# A helical minibinder for malto-oligosyltrehalose synthase

A tryptophan on a surface helix stood out at this site on malto-oligosyltrehalose synthase from Nocardioidaceae. From there, a largely nonpolar strip bordered by charged residues ran toward a group of loops. The starting design, a 93-residue minibinder, laid its first and third helices along it.

Target sequence: MTDAAIATVVEDWLADLEPSVRATTLATKLLQLTLPGIPDVYQGTDLVDLSLVDPDNRRPIDYAERGARLQALDAGEHPRDLHDEKLLVTSRALRLRHRRTALESGDYQPLDTGSPHLLGFVRGSSVATVVTRWADGVHGWDDERLTLPDGTWHDVLTGAVHAGGPVLVRDLLATLPVTLLHKDTT

Starting binder: GSFNEFLSILFIYKGIMESILEKFEDVYELVGKDNPEAEKMLKNIKKIFYSFDPDGDPEENIKILEKFLEAFEKFLELLKELFKEMMKKMASQ

In silico complex, binder last:
């Protein structure tokens, strides 16, 4: 294989790997926090303590830097990288879990996504999770849609608001390859 | 009921991660094979991945997958650096 052919192959593989790692990392974290039967791996009500829950106990951890990043995200700054995105997903899912019994004891209803690239479900009729399953080979969502149950759904990761009914997947996943929605009660 | 759904999704994502590992090995063979740090990282990633026990505690298995993904993130950054070095060498010839 020539050096130019190797460079082309490696470039293509790296371009596929980066979004796959990102989507899989964020999906795994969100699923851990929203699927039924979730273990009590987090004590869960104090997000200062949450900034200490990096599971890698074998490396030095800059807890002050993590606290500062969480404060910046809470102030509305956009995540800068995957580490920020993981912190955003973790903090918002745990805060929602603290406020809503749906994630603790609510039922489980799969969403009919119509796509092999998505996993989706609703807990307690009021909390919806949608994650990208296959980032490898997903090059946009075209006009794919999924149907949200009736209501007004707030994305706790991005602040976006979606009406129930058919919704474009590209709008749901515009910023992140995952979404966590809660429905207001009227 | 809800435990079976948790296990099903856990195994779906383990399979996705295995597919990602195969692609990392392919990149490693092309840009990382002569790099001792890349070799060491790949060996560690495989050790983490193969500690996943399908009959083991699902909570421990999730922690294993999380460690695996963290190691992937670091390995990806190293492979990107090695690729940039390869491209610089090609441009200077």
């Amino acid at each position: 294989m020539t050096d130019a052919a190797i460079a082309t192959v490696v470039e293509d593989w790296l371009a596929d790997l980066e979004p796959s790692v990102r989507a899989t990392t964020l999906a795994t974290k969100l699923l851990q926090l929203t699927l039924p039967g979730i273990p009590d791996v987090y004590q869960g009500t104090d997000l200062v303590d949450l900034s200490l829950v990096d599971p890698d106990n074998r490396r030095p951890i800059d807890y002050a830097e993590r606290g500062a990043r969480l404060q910046a995200l809470d102030a509305g700054e956009h995540p800068r990288d995957l580490h920020d995105e993981k912190l955003l997903v973790t903090s918002r899912a745990l805060r929602l879990r603290h406020r809503r019994t749906a994630l603790e004891s609510g039922d489980y209803q799969p969403l009919d996504t119509g796509s092999p690239h998505l996993l989706g479900f609703v807990r307690g009729s009021s909390v919806a999770t949608v994650v990208t399953r296959w980032a490898d080979g997903v090059h946009g969502w075209d006009d794919e849609r999924l149907t949200l149950p009736d209501g007004t759904w707030h994305d706790v990761l991005t602040g976006a608001v979606h009406a129930g009914g058919p919704v474009l997947v590209r709008d749901l996943l515009a910023t992140l390859p995952v979404t966590l929605l809660h429905k207001d009660t009227t | 009921g809800s435990f079976n759904e948790f296990l099903s999704i856990l195994f779906i994502y383990k399979g996705i991660m295995e597919s990602i590992l195969e692609k990392f090995e392919d990149v490693y063979e092309l840009v990382g094979k002569d790099n001792p740090e890349a070799e060491k990282m790949l060996k560690n990633i495989k050790k983490i991945f193969y500690s996943f026990d399908p009959d083991g505690d699902p909570e421990e298995n999730i922690k294993i997958l999380e460690k695996f993904l963290e190691a992937f993130e670091k390995f990806l950054e190293l492979l990107k650096e090695l690729f940039k070095e390869m491209m610089k060498k090609m441009a200077s010839q």

All structures and binding outcomes described here were computed, and none was measured. Each variant was made from the parent, meaning the best design up to that point.

1. F83Q replaced a phenylalanine on binder helix 3 that lay against target Ala7, Val10, Glu11 and Leu14. Predicted binding was essentially unchanged, and the starting design remained the parent. The glutamine still reached Val10 and Glu11 but gave up Ala7 and Leu14, which suggested that this patch did not need a full aromatic ring.

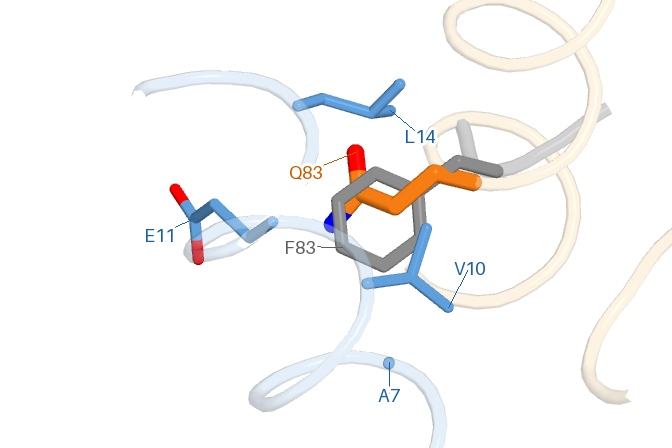
F83Q is shown with the old side chain in gray, the new one in orange, and target Ala7, Val10, Glu11 and Leu14 in blue. The close-ups each come from a single predicted structure, whose polar contacts are dashed; the text follows the consensus of the predictions, so the two can differ.

2. E73L changed a helix 3 glutamate that touched target Leu82 and formed a salt bridge with target Lys86. The variant came out far behind in the prediction and was dropped. The leucine kept Leu82 and added target Val21, but could not pair with the lysine. The extra nonpolar contact was apparently a poor exchange for the salt bridge.

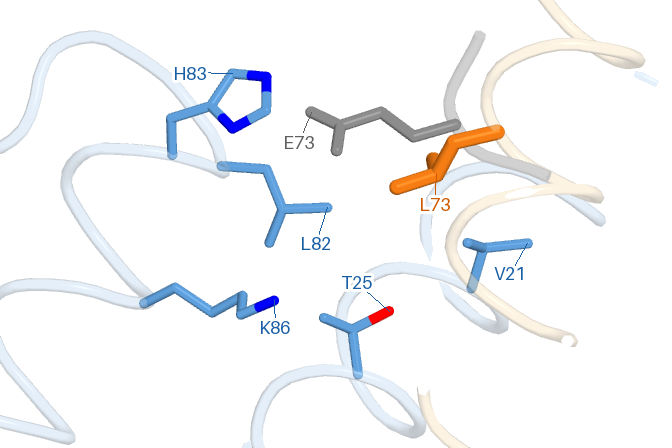
E73L is shown with target Val21, Thr25, Leu82, His83 and Lys86.

3. K67F altered a helix 3 lysine that had no lasting contact with the target. The mutation was predicted to be harmless, but was not carried forward. The phenylalanine found no steady partner either, so the position probably lay too far from the interface for its chemistry to matter.

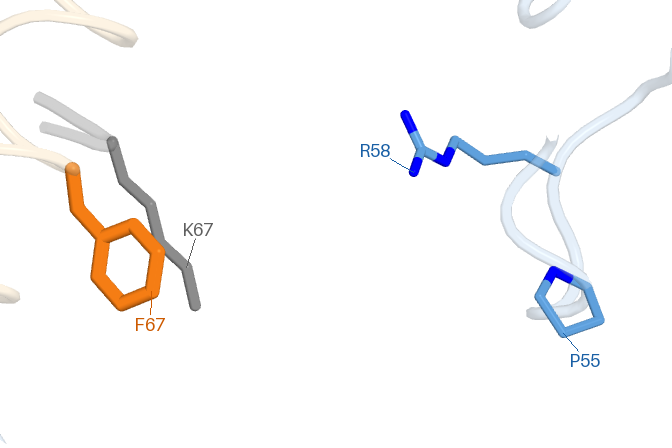
K67F is shown with target Pro55 and Arg58.

4. I12E put an acid on binder helix 1, where an isoleucine had rested against target Arg133. Predicted binding was improved, and this variant became the parent. The glutamate stayed against Arg133, formed a salt bridge with it and made a hydrogen bond to target Trp134. It probably suited the site because its carbon stem could lie along the arginine while its tip complemented the charge. Elsewhere, binder Lys23 gained a salt bridge to target Asp16.

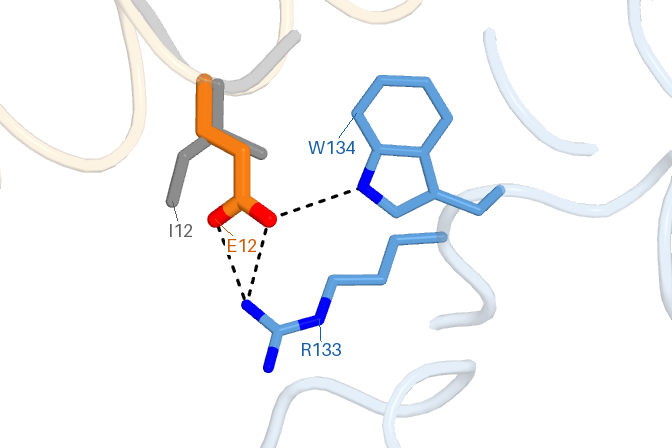
I12E is shown with target Arg133 and Trp134.

5. K23E reversed the charge of the helix 1 lysine that paired with target Asp16 and Asp136 and touched target Leu17. The variant was expected to be a much weaker binder and was discarded. It could not be placed reliably on the target, so its contacts were unknown. A carboxylate between two aspartates would plausibly have turned attraction into repulsion.

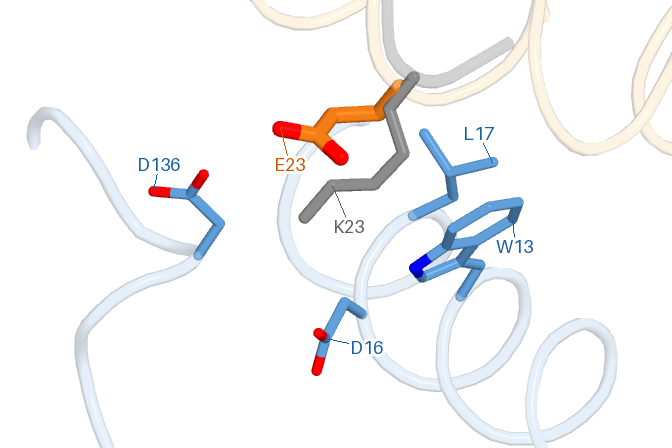
K23E is overlaid on the parent's pose, with target Trp13, Asp16, Leu17 and Asp136.

6. I9L exchanged a helix 1 isoleucine for its isomer where it sat among target Leu31, Leu35 and Leu119. Predicted binding was sharply reduced, and the parent was kept. Of those partners, the new leucine retained only Leu119. The two side chains are about equally hydrophobic but branch at different carbons, so shape was the likely cause.

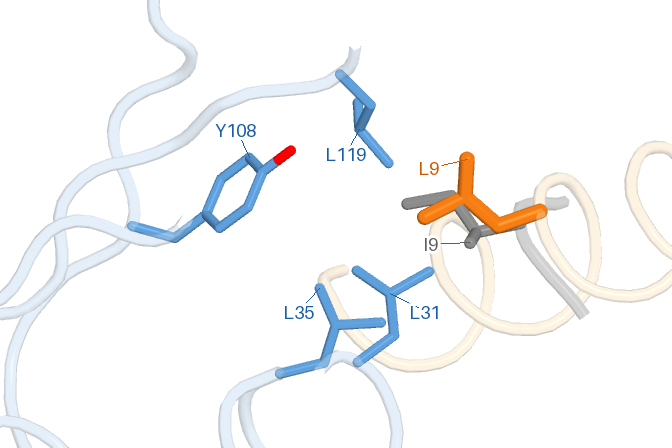
I9L is shown with target Leu31, Leu35, Tyr108 and Leu119.

7. E73S put a small polar residue in place of the binder glutamate that met target Leu82 and Lys86. This was predicted to be very harmful, and Glu73 stayed. The serine lost both partners and only grazed target Val21. Binder Glu70 took up a salt bridge with Lys86, evidently without making up the loss. Together with E73L, this suggested that position 73 needed both reach and negative charge.

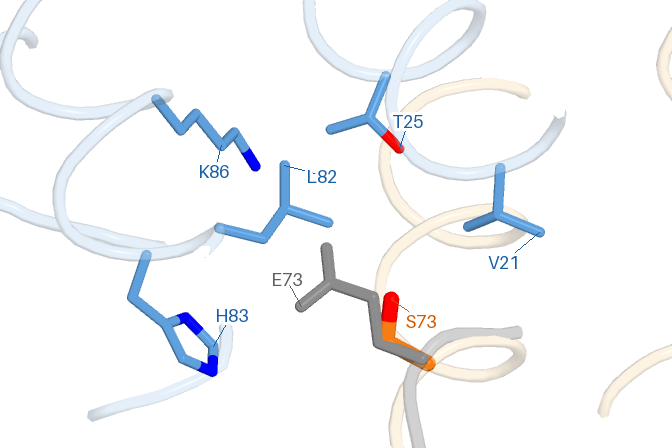
E73S is shown with target Val21, Thr25, Leu82, His83 and Lys86.

8. Y13K replaced a helix 1 tyrosine that nestled against target Ala27, Leu31 and Arg133 and hydrogen-bonded to the backbone of target Thr132. In the prediction the variant fell far behind, and it was set aside. The lysine made no stable contact, the binder shifted, and the start of helix 1 lost contacts with target Leu35, Pro36 and Tyr108. A flexible, charged chain was probably unable to stand in for a ring in this mostly nonpolar spot.

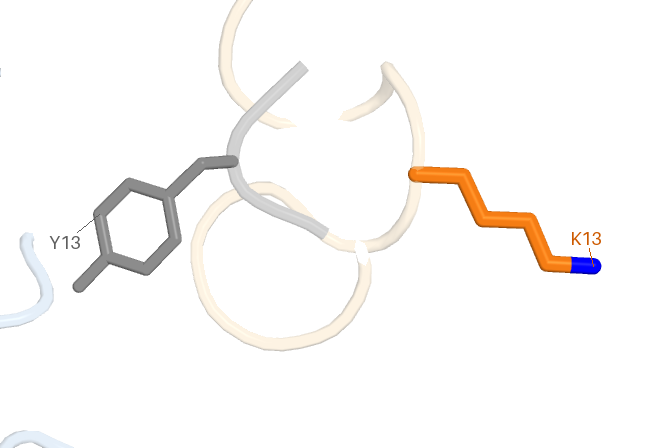
Y13K is shown with the parent binder overlaid on the variant's pose and no target residue near enough to draw.

9. E5R reversed the charge of a glutamate near the start of helix 1 that leaned on target Tyr108. The variant came out ahead in the prediction and became the parent, now carrying E5R/I12E. The arginine also lay on Tyr108. Nearby, binder Phe3 gained target Val41 and binder Phe6 gained target Pro36 and Tyr108, although some contacts were lost, including that of binder Ile9 with target Leu119. Arginine can stack on aromatic rings, which may have helped seat this end of the helix.

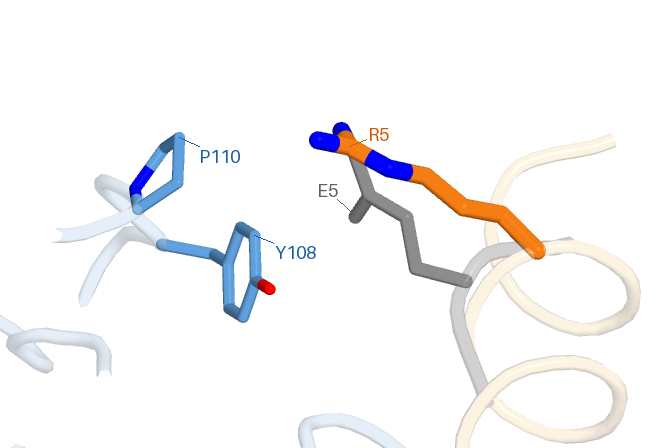
E5R is shown with target Tyr108 and Pro110.

10. L69D introduced an acid where a helix 3 leucine covered target Thr24, Thr25 and Thr28. Predicted binding was reduced, so the leucine was retained. The aspartate hydrogen-bonded to Thr24 and Thr28 and still touched Thr25, while binder Phe3 came away from target Gly37, Ile38 and Val41. The new bonds probably did not repay the cost of stripping water from a charged group.

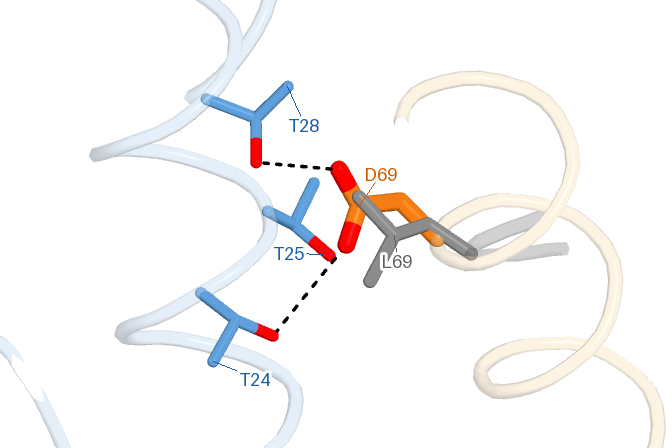
L69D is shown with target Thr24, Thr25 and Thr28.

11. A71L enlarged a helix 3 alanine that made no regular contact with the target. The prediction put the variant about level with the parent, which stayed in place. The leucine likewise remained clear of the target, and there appeared to be room for its bulk.

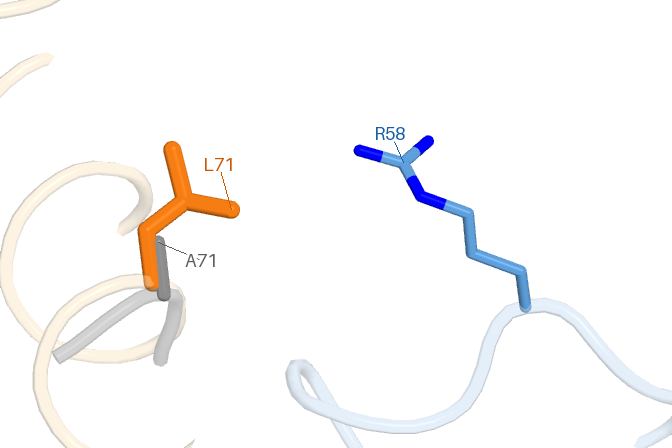
A71L is shown with target Arg58.

12. V27A shortened a helix 1 valine that sat against target Trp13, the site's prominent tryptophan. The result was expected to be a weaker binder and was not kept. The alanine still touched the ring, but binder Leu30 lost target Ile6 and binder Phe72 lost target Val21. A lone methyl group presumably covered less of the broad indole surface.

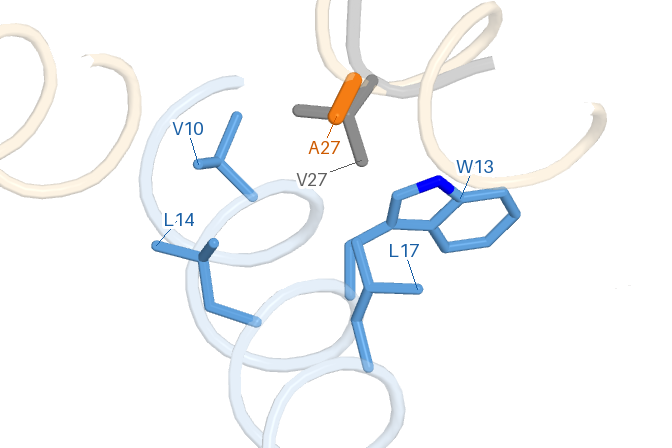
V27A is shown with target Val10, Trp13, Leu14 and Leu17.

13. L10N placed an amide where a helix 1 leucine contacted target Thr28 and Gln32. A large reduction in predicted binding followed, and the mutation was dropped. The asparagine held no steady contact, and binder Phe3 and Phe6 each lost part of their packing. The leucine's nonpolar bulk seemed to help hold this stretch of helix down, even though its partners were polar residues.

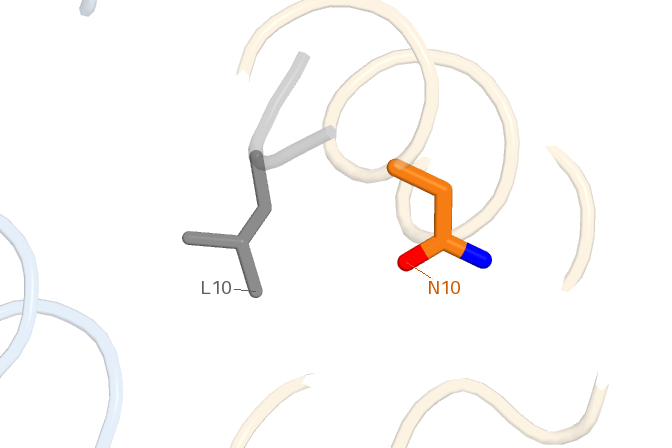
L10N is shown with the parent binder overlaid on the variant's pose and no target residue near enough to draw.

14. E59L replaced a helix 3 glutamate that touched target Val41 and sat near the like charge of target Asp46. Predicted binding was about the same, and the parent was unchanged. The leucine lay against target Tyr42 instead, and binder Ile16 picked up target Ala135. Any repulsion from Asp46 may have been mild, or its relief may have been offset by the change in packing.

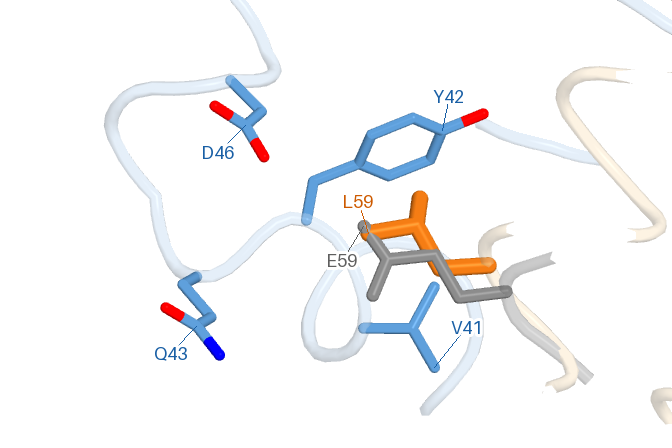
E59L is shown with target Val41, Tyr42, Gln43 and Asp46.

15. Y13I put a branched hydrocarbon in place of the binder tyrosine that engaged target Ala27, Leu31, Arg133 and the Thr132 backbone. The mutation was predicted to be harmful and was not adopted. The isoleucine only brushed target Thr24, Thr28 and Leu31, the hydrogen bond was gone, and binder Phe3 lost its contacts. The setback was smaller than with lysine in the earlier parent, suggesting that nonpolar character counted but could not replace the tyrosine's length and hydroxyl.

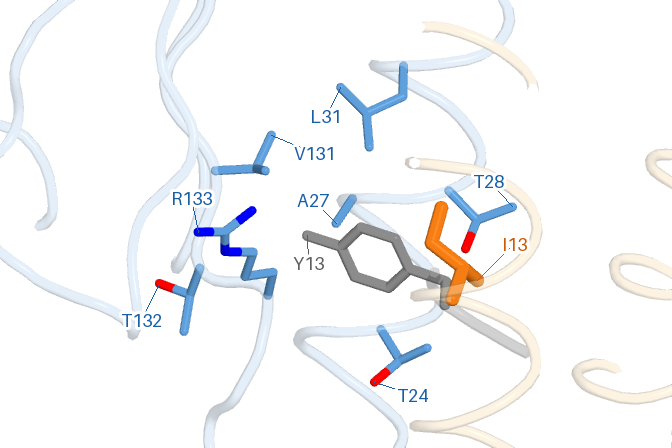
Y13I is shown with target Thr24, Ala27, Thr28, Leu31, Val131, Thr132 and Arg133.

16. I9L was made again, this time in the E5R/I12E parent, where binder Ile9 rested on target Leu35. The variant came out far behind in the prediction and was rejected. The leucine kept Leu35, but binder Phe3 lost target Ile38 and Val41, and binder Phe6 lost target Pro36. The contacts at position 9 did not explain so large an effect, though the altered branching may have changed how the helix sat.

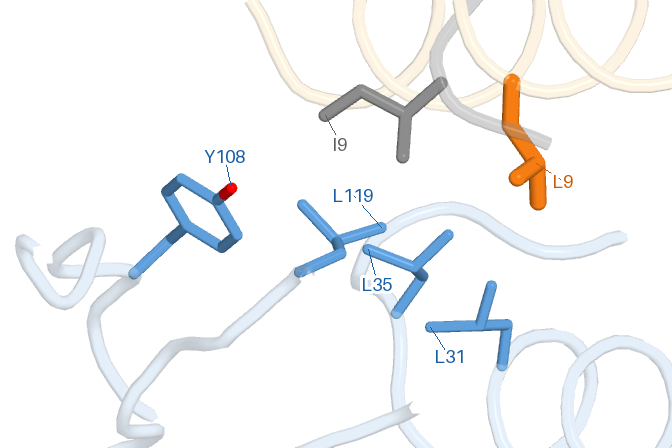
I9L is shown with target Leu31, Leu35, Tyr108 and Leu119.

The best design overall was variant 9, carrying E5R/I12E. It was expected to be a stronger binder than the starting design, and its interface was modelled with confidence.

Final binder: GSFNRFLSILFEYKGIMESILEKFEDVYELVGKDNPEAEKMLKNIKKIFYSFDPDGDPEENIKILEKFLEAFEKFLELLKELFKEMMKKMASQ

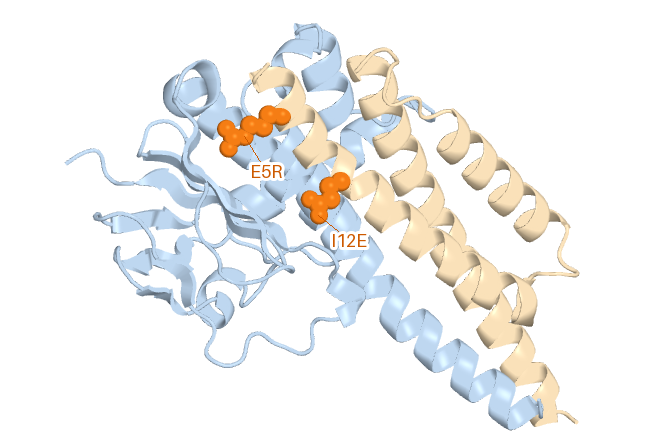
The final complex is shown with the target in pale blue, the binder in pale orange and the E5R/I12E side chains as orange spheres.

The predictions favored a closely fitted nonpolar face on binder helix 1. It needed isoleucine at position 9 against target Leu35, leucine at 10 against target Thr28 and Gln32, tyrosine at 13 reaching the target Thr132 backbone, and valine rather than alanine at 27 against target Trp13. On helix 3, leucine at 69 was preferred over aspartate for covering the target's threonines.

Around that core, the predictions favored complementary charges: binder Glu12 by target Arg133, binder Lys23 by target Asp136 and binder Glu73 by target Lys86. Arginine was preferred over glutamate at binder position 5, beside target Tyr108. Binder positions 59, 67, 71 and 83 each tolerated the one substitution tried, without a predicted gain. The changes to avoid were removing or reversing the paired charges, putting charged or polar side chains into the core, and shrinking or reshaping its residues, even by as little as isoleucine to leucine.